# Mutations at the interface of a nanobody with WhiB

Target, the transcriptional regulator WhiB from Actinomycetota: MAALPDDSWEHKAACRGPQSQVFFPPPRFERKDEKLSREGRAKAICGQCSVIKDCLSYALDIREPHGIWGGANEAERRQVLLTRDIQAAS

Starting nanobody: QVQLVESGGGLVQVGGSLRLSCVVSGSIPSNFGVGWYRQAPGKRREMVADIFVADYTIYAGSVKGRFTISRDNAKKTSYLQMNNVKPEDTGVYYCRLLDDDGYWGQGTQVTVSS

Predicted complex (target, then binder):
């Protein structure tokens, strides 16, 4: 993968702030209400992010399995990839 | 509770255009994903177009270049612009939320005639 220049979208990502832990599930069992609350906080941060589209596109391109990227959780990204793969094979 | 209502279906001539709407009501996230699917008689429901978070879109190969999906978050509405329609586009068109619960609308009939 080619290196990106210093002015790449990665420098502008809102998720690099002090609440970065909300973007990933904890190393313990997470109740559904805890997951929804954590993901809600992460998605709100993504909603204010100027590079949300670049972030999502990157995560989809590398098939990132963990965390919230571009406002999409693990399951949502799996759905995008499955749909994209099915349509590409047609 | 979430409810989706499709509208805009009807009779359209081959090569014509039609715009479908899907209004989502109820308690939903402000940046919701919507998918359009269709079902012809005797066939399985198939994906037509999805619009995900950040306006990421995916089209079925059979409609790419002819249909355009869009979303107006303020109106909680998704649109499917169908151009250059073909007989194989005939069917009941459904919208759904692209979330874990997978809420669906009631469907709107599109009939393409020559």
């Amino acid at each position: 993968m080619a290196a990106l220049p210093d002015d790449s979208w990665e420098h502008k990502a809102a998720c690099r702030g002090p609440q970065s832990q909300v973007f990933f599930p904890p190393p313990r069992f997470e109740r559904k209400d805890e997951k929804l609350s954590r993901e809600g906080r992460a998605k709100a941060i993504c909603g204010q992010c100027s590079v949300i589209k670049d972030c999502l596109s990157y995560a989809l391109d590398i098939r990132e399995p963990h965390g919230i990227w571009g406002g999409a959780n693990e399951a949502e990204r799996r759905q995008v990839l499955l749909t994209r793969d099915i349509q590409a094979a047609s | 509770q979430v409810q989706l209502v499709e509208s805009g279906g009807g009779l359209v001539q081959v090569g014509g255009s039609l715009r479908l709407s899907c209004v989502v009501s109820g308690s939903i996230p402000s940046n919701f994903g919507v998918g359009w699917y269709r079902q012809a008689p005797g066939k399985r429901r198939e994906m037509v177009a999805d619009i995900f978070v950040a306006d990421y879109t995916i089209y079925a190969g059979s409609v790419k270049g002819r249909f355009t999906i869009s979303r107006d978050n303020a109106k909680k509405t998704s649109y499917l612009q169908m151009n250059n329609v073909k007989p194989e586009d005939t069917g009941v068109y459904y919208c759904r939320l692209l979330d874990d619960d997978g809420y669906w609308g009631q469907g709107t009939q599109v009939t393409v005639s020559s």

The site was a largely helical surface. The binder initially engaged it mainly through CDR2, which lay against target Ile52, Leu60, Ala72 and the helix spanning Gln79 to Gln87. Residues are numbered sequentially along each chain, not by an antibody convention. All structures and outcomes were computed rather than measured, with changes in binding inferred from how a structure prediction model scored each interface.

## Phenylalanine 52 to serine, tyrosine 59 to phenylalanine

The variant with Ser52 and Phe59 in CDR2 was inferior by the score to the starting design, which remained the running best. Binder Phe52 had rested on target Gln79 and Val80, while Tyr59 grazed target Gln87. The variant could not be placed reliably, so loss of the ring at 52 is only a possible cause.

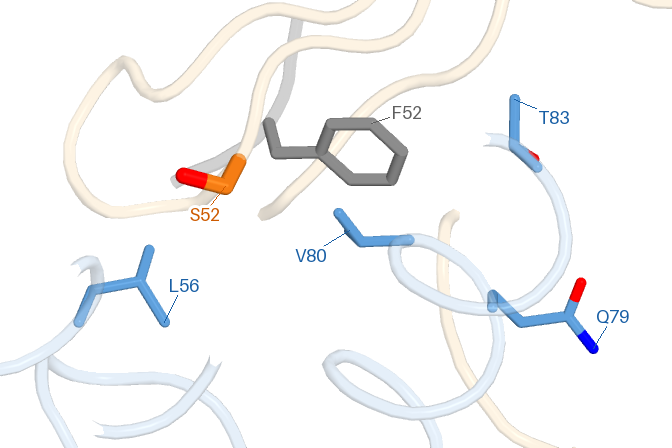
Phenylalanine 52 to serine, with the old side chain gray, the new one orange, and target Leu56, Gln79, Val80 and Thr83 blue. Each close-up shows one of several predicted models, with close polar atoms joined by dashes; only those that persist from model to model count as bonds in the text.

## Leucine 98 to isoleucine

Predicted affinity rose with isoleucine at CDR3 position 98, and this variant became the running best. Leucine had only brushed target Gln79, whereas isoleucine packed against both Glu76 and Gln79. The pose shifted, bringing binder Pro29 onto target Gly40 and binder Asn31 onto target Lys43, at the expense of some CDR2 and framework contacts. Branching nearer the backbone may have suited the helix surface.

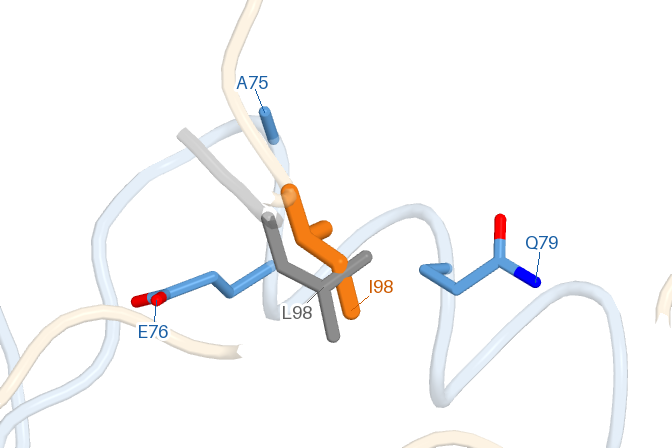
Leucine 98 to isoleucine beside target Ala75, Glu76 and Gln79, with the old binder laid onto the new pose.

## Glycine 33 to leucine, isoleucine 58 to methionine

With Leu33 in CDR1 and Met58 in CDR2, predicted affinity fell sharply, and neither was kept. The backbone of binder Gly33 had hydrogen-bonded to target Glu76, and Ile58 had covered target Val80 and Thr83. Crowding at 33 is plausible, but no dependable pose emerged and the mutations were not separated.

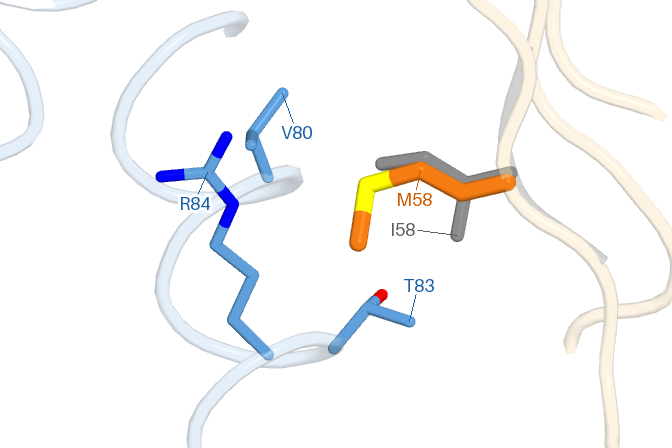
Isoleucine 58 to methionine beside target Val80, Thr83 and Arg84, with the variant laid onto the earlier pose.

## Leucine 97 to isoleucine

Isoleucine at CDR3 position 97 was superior by the score and joined Ile98 in the running best. Neither side chain at 97 contacted the target consistently, but binder Pro29 gained packing against target Leu36. The effect was presumably indirect, perhaps through loop conformation.

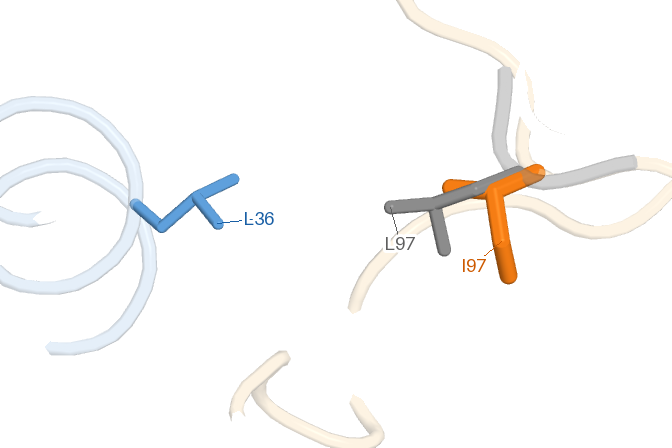
Leucine 97 to isoleucine, shown with target Leu36.

## Phenylalanine 32 to valine

Predicted affinity fell with valine at CDR1 position 32, so phenylalanine stayed. Its ring had lain against target Leu36, Glu39 and Lys43, while valine made only glancing contacts. Valine was probably too short to cover the leucine and the aliphatic stems of the charged residues.

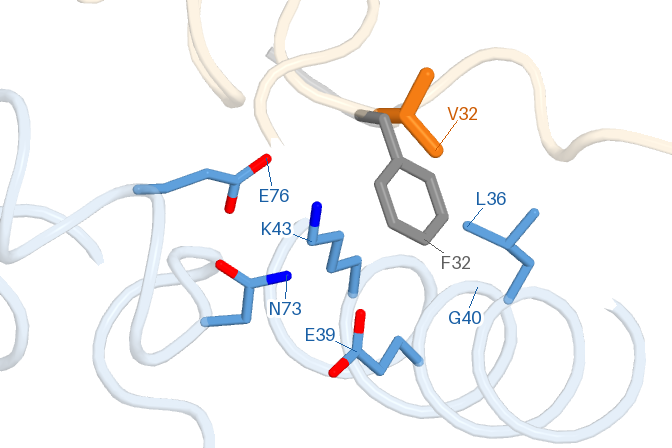
Phenylalanine 32 to valine among target Leu36, Glu39, Lys43 and Glu76.

## Isoleucine 98 to leucine

Restoring leucine at 98 was inferior by the score, and isoleucine was retained. Packing against target Glu76 and Gln79 gave way to marginal contacts with Asn73, Ala75 and Glu76, and binder Pro29 left target Leu36. A new salt bridge from binder Asp100 to target Lys35 did not compensate. Since the two side chains are isomers, shape appeared to matter here.

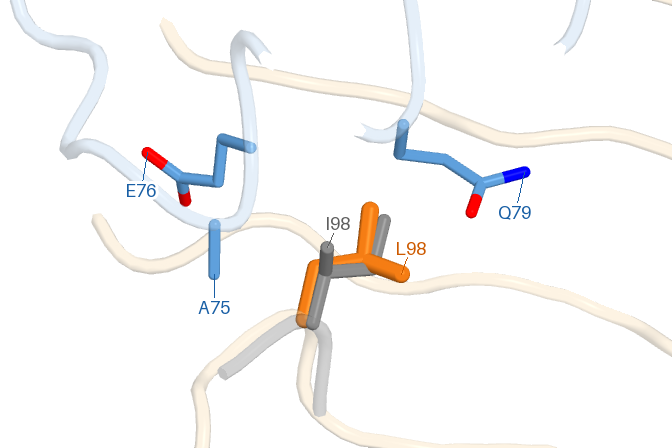
Isoleucine 98 to leucine beside target Ala75, Glu76 and Gln79.

## Phenylalanine 32 to tryptophan, aspartate 100 to tryptophan

The variant with tryptophan at both 32 and 100 was far inferior by the score and was discarded. Binder Trp32 kept the partners of phenylalanine, but in CDR3, Trp100 exchanged a salt bridge with target Arg78 for packing against Leu36. Binder Ile28 and Pro29 lost their hold on that leucine, suggesting that the added bulk displaced part of CDR1.

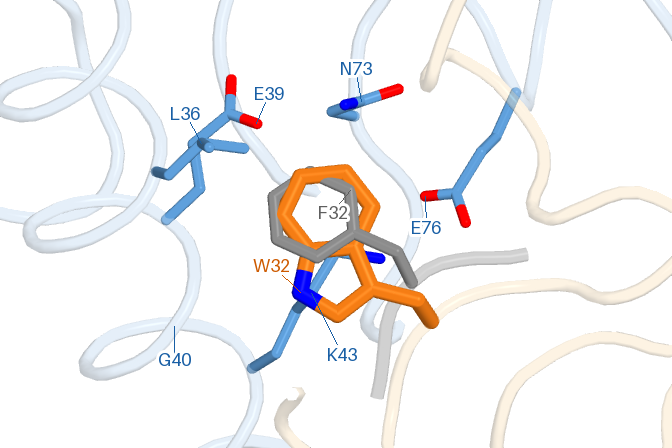
Phenylalanine 32 to tryptophan among target Leu36, Glu39 and Lys43.

## Aspartate 100 to glutamate, aspartate 101 to threonine

Predicted affinity fell steeply with Glu100 and Thr101, and both aspartates were kept. They had formed salt bridges with target Arg78 and Lys32, respectively, and neither replacement found a lasting partner. The pose shifted, and binder Ile28 and Pro29 lost their packing. Glutamate preserved the charge but not the bridge, so the placement of the carboxylate may matter.

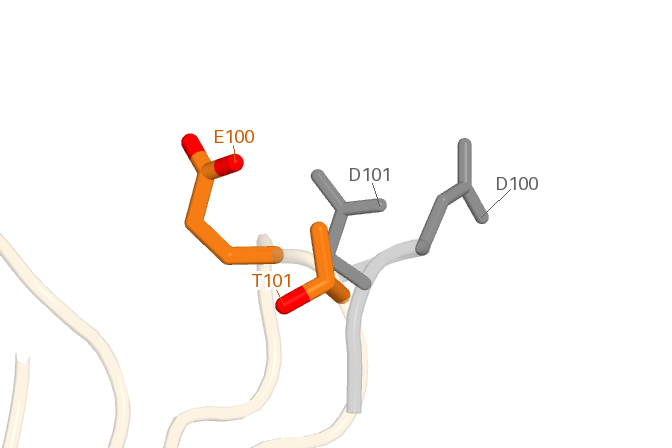
Aspartate 100 to glutamate and aspartate 101 to threonine, with the old binder laid onto the new pose and no target residue near enough to draw.

## Glycine 33 to serine, aspartate 100 to tyrosine

Ser33 with Tyr100 was inferior by the score and was not carried forward. Serine still hydrogen-bonded to target Glu76. Tyrosine gave up the bridge to target Arg78, instead lying against Lys35 and Leu36 and hydrogen-bonding to Glu39. These gains apparently did not offset the losses, which included contacts of binder Asn31 with target Gly40 and Lys43.

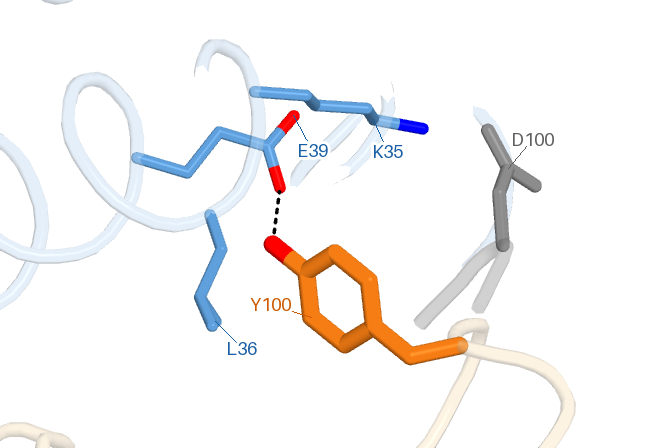
Aspartate 100 to tyrosine beside target Lys35, Leu36 and Glu39, with the old binder laid onto the new pose.

## Isoleucine 58 to histidine

With histidine at 58, predicted affinity fell and the running best stood. Histidine still met target Val80 and Thr83, but binder Asp50 lost a hydrogen bond to target Gln79, and binder Tyr56 left target Val80. A flat, polar ring may have fitted this patch less well and disturbed its neighbors.

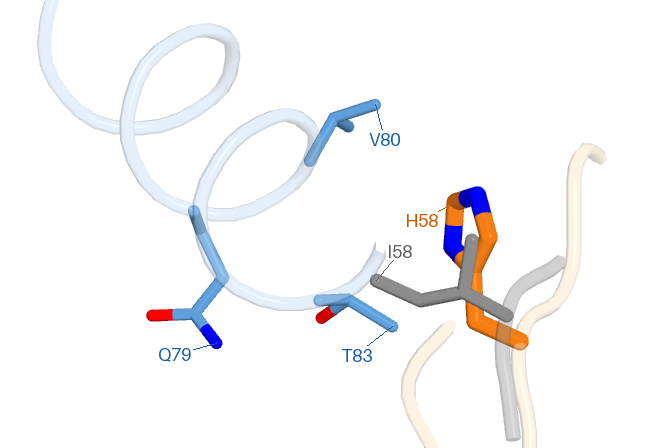
Isoleucine 58 to histidine beside target Gln79, Val80 and Thr83.

## Aspartate 100 to leucine

Leucine at 100 was inferior by the score and was dropped. It could not pair with target Arg78 and only skimmed Leu36. Binder Ile98 and Asp101 also lost packing against target Gln79 and Lys32, respectively. This single mutation gave the clearest indication that the aspartate itself contributed.

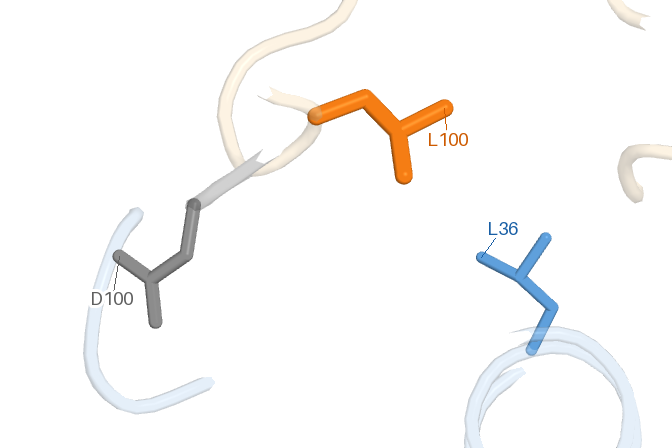
Aspartate 100 to leucine beside target Leu36, with the old binder laid onto the new pose.

## Phenylalanine 52 to tyrosine, aspartate 55 to tyrosine

Predicted affinity rose with tyrosines at CDR2 positions 52 and 55, and both entered the running best. Binder Tyr52 packed against target Glu76 and Val80 as phenylalanine had, and position 55 still lacked a steady partner. Binder Asp99 escaped the like charge of target Glu39 but lost a salt bridge to Lys35, while binder Asp50 lost its hydrogen bond to target Gln79. These contacts did not clearly explain the gain or assign it to either mutation.

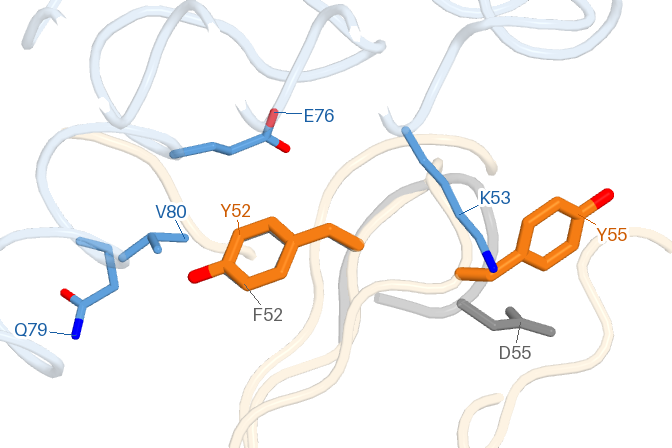
Phenylalanine 52 to tyrosine and aspartate 55 to tyrosine, with target Lys53, Glu76, Gln79 and Val80.

## Tyrosine 103 to tryptophan

Tryptophan at CDR3 position 103 left predicted affinity essentially unchanged and was not adopted. The larger ring kept the packing against target Lys32 and also reached Leu36, without evident benefit.

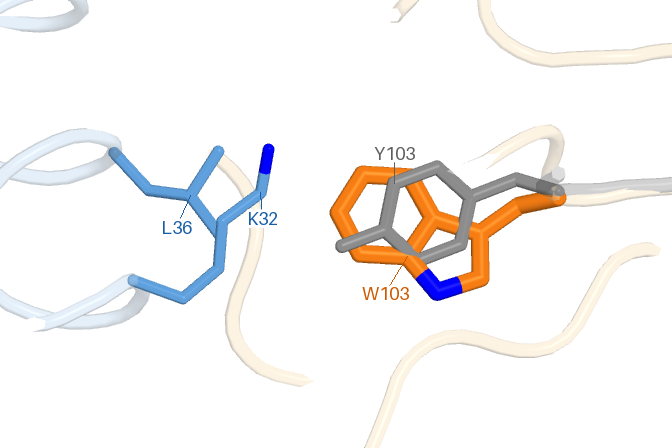
Tyrosine 103 to tryptophan beside target Lys32 and Leu36.

## Aspartate 50 to tyrosine, tyrosine 59 to isoleucine

The CDR2 variant with Tyr50 and Ile59 was far inferior by the score and was set aside. Position 50 lost its light contact with target Gln79 and Thr83, and position 59 its backbone hydrogen bond to target Gln87. Despite new contacts elsewhere, binder Ala54 and Tyr56 came away from target Ile52 and Val80, suggesting that CDR2 was less well seated.

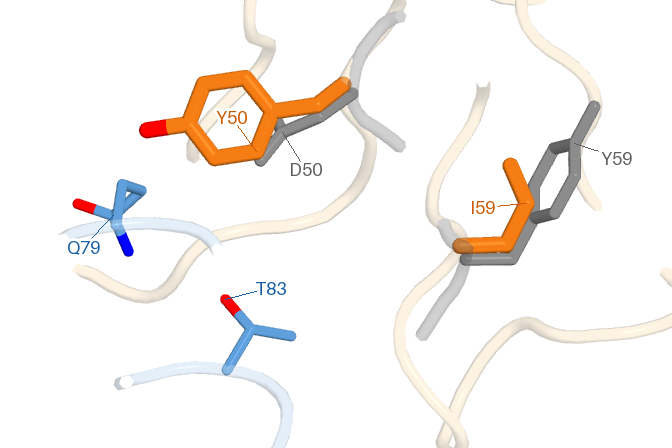
Aspartate 50 to tyrosine and tyrosine 59 to isoleucine, with target Gln79 and Thr83.

## Phenylalanine 32 to tyrosine

Tyrosine at 32 was comparable by the score, so phenylalanine remained. The ring still lay against target Leu36 and Lys43, adding packing and a hydrogen bond with Glu39, while binder Ala54 left target Ile52. The new bond may have done little more than replace bonds to water.

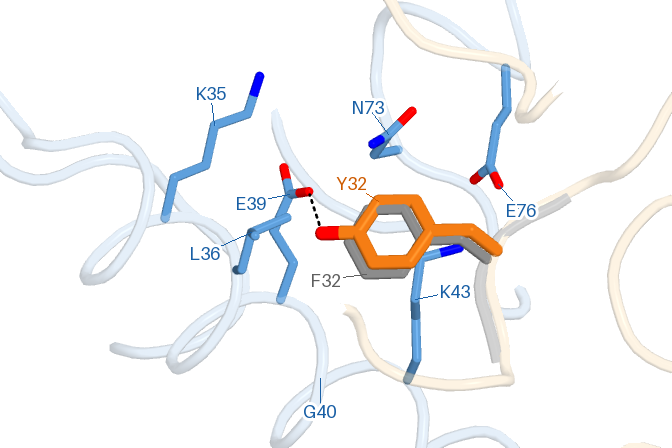
Phenylalanine 32 to tyrosine among target Leu36, Glu39 and Lys43.

## Tyrosine 55 to glutamate

Predicted affinity held about level with glutamate at 55, and tyrosine stayed. Neither residue engaged the target steadily. This tolerance hinted that binder Tyr52 mattered more in the earlier pair, although that mutation was never tested alone.

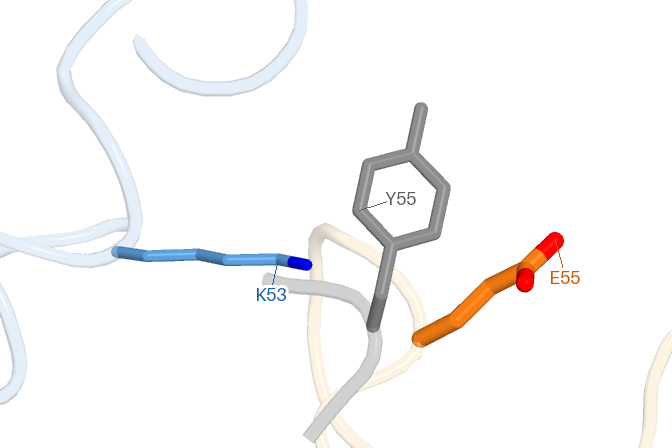
Tyrosine 55 to glutamate, shown with target Lys53.

## Tyrosine 103 to glutamate

The Glu103 variant was on a par with the running best by the score and did not replace it. Packing against target Lys32 became a salt bridge, but binder Asp99 switched its own bridge from that lysine to target Lys35, near the like charge of Glu39. The gains and losses may have cancelled.

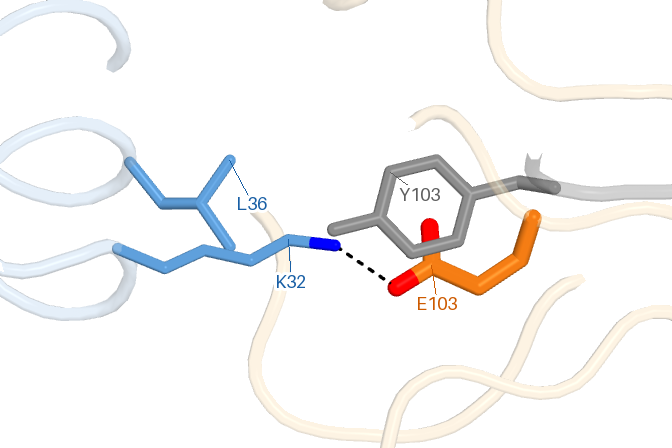
Tyrosine 103 to glutamate beside target Lys32 and Leu36.

## Tyrosine 59 to asparagine

Asparagine at 59 made no appreciable difference to predicted affinity and was not kept. The hydrogen bond to target Gln87 survived, consistent with its coming from the binder's backbone, and binder Arg96 gained one to target Gln79.

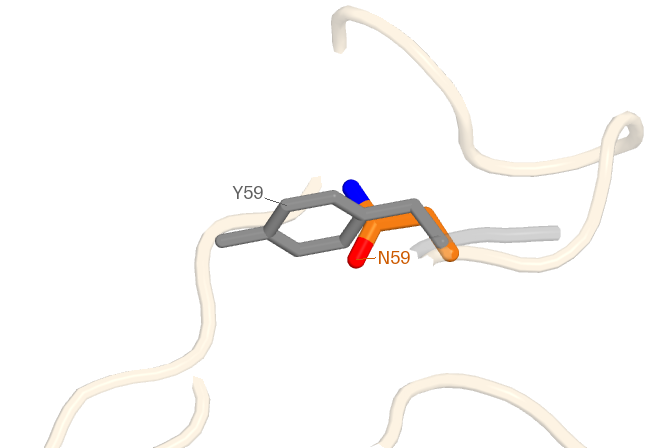
Tyrosine 59 to asparagine, with no target residue near enough to draw.

## Arginine 96 to tyrosine

Predicted affinity fell with tyrosine at CDR3 position 96, leaving the running best unchanged. Arginine had lightly touched target Gln79, whereas tyrosine had no stable contact. The cost may have been indirect: binder Asn31 lost its backbone hydrogen bond to target Lys43, and binder Asp99 approached target Glu39, although other polar contacts formed.

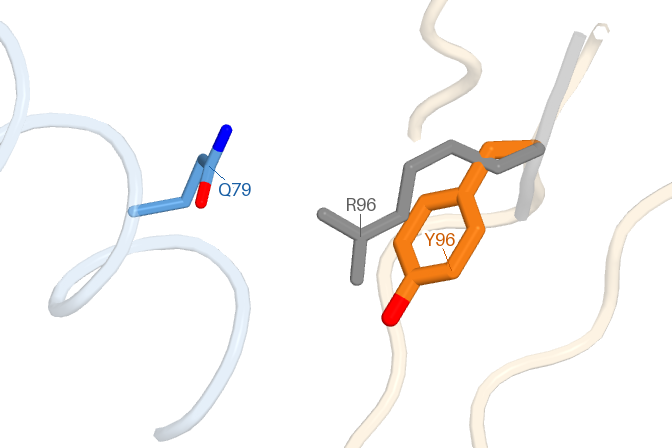
Arginine 96 to tyrosine, shown with target Gln79.

## The combined mutations and what the target favors

The best design overall: QVQLVESGGGLVQVGGSLRLSCVVSGSIPSNFGVGWYRQAPGKRREMVADIYVAYYTIYAGSVKGRFTISRDNAKKTSYLQMNNVKPEDTGVYYCRIIDDDGYWGQGTQVTVSS

It carried phenylalanine 52 to tyrosine, aspartate 55 to tyrosine, leucine 97 to isoleucine and leucine 98 to isoleucine. It was far superior to the start by the score, and its interface was predicted with moderate confidence.

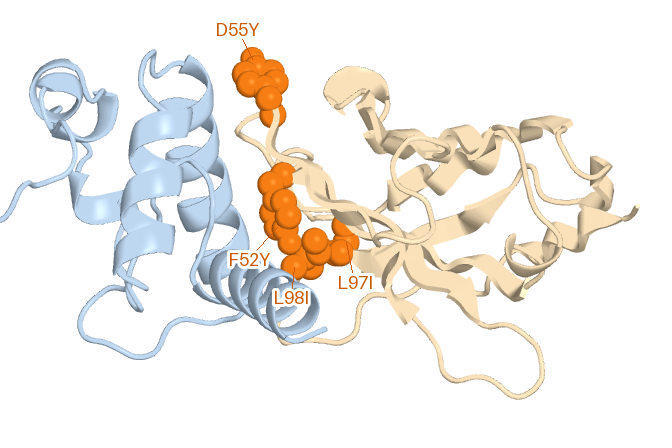
The final complex, with the target pale blue, the binder pale orange and side chains that differ from the start as orange spheres.

In CDR3, the predictions favored isoleucine over leucine both at 98, against target Glu76 and Gln79, and at the supporting position 97. They also favored an acidic loop, with binder Asp100 paired to target Arg78, and binder Asp99 and Asp101 to target Lys32. Every variant that replaced Asp100 was inferior, although only one changed it alone.

In CDR1, they favored phenylalanine or tyrosine at 32, against target Leu36 and Lys43, with binder Ile28, Pro29 and Asn31 along the same helix and the backbone of binder Gly33 bonded to target Glu76. In CDR2, the favored design placed aromatic rings at 52 and 56 against target Val80, and isoleucine at 58 against target Thr83. Binder positions 55, 59 and 103 tolerated the single mutations tried.

The predictions argued against valine at 32, histidine at 58 and tyrosine at 96. Less certainly, because the mutations came in pairs, they disfavored enlarging 33 or 50 and shrinking 52. New contacts generally brought no predicted benefit when they came at the cost of the CDR1 contacts or the salt bridge to target Arg78.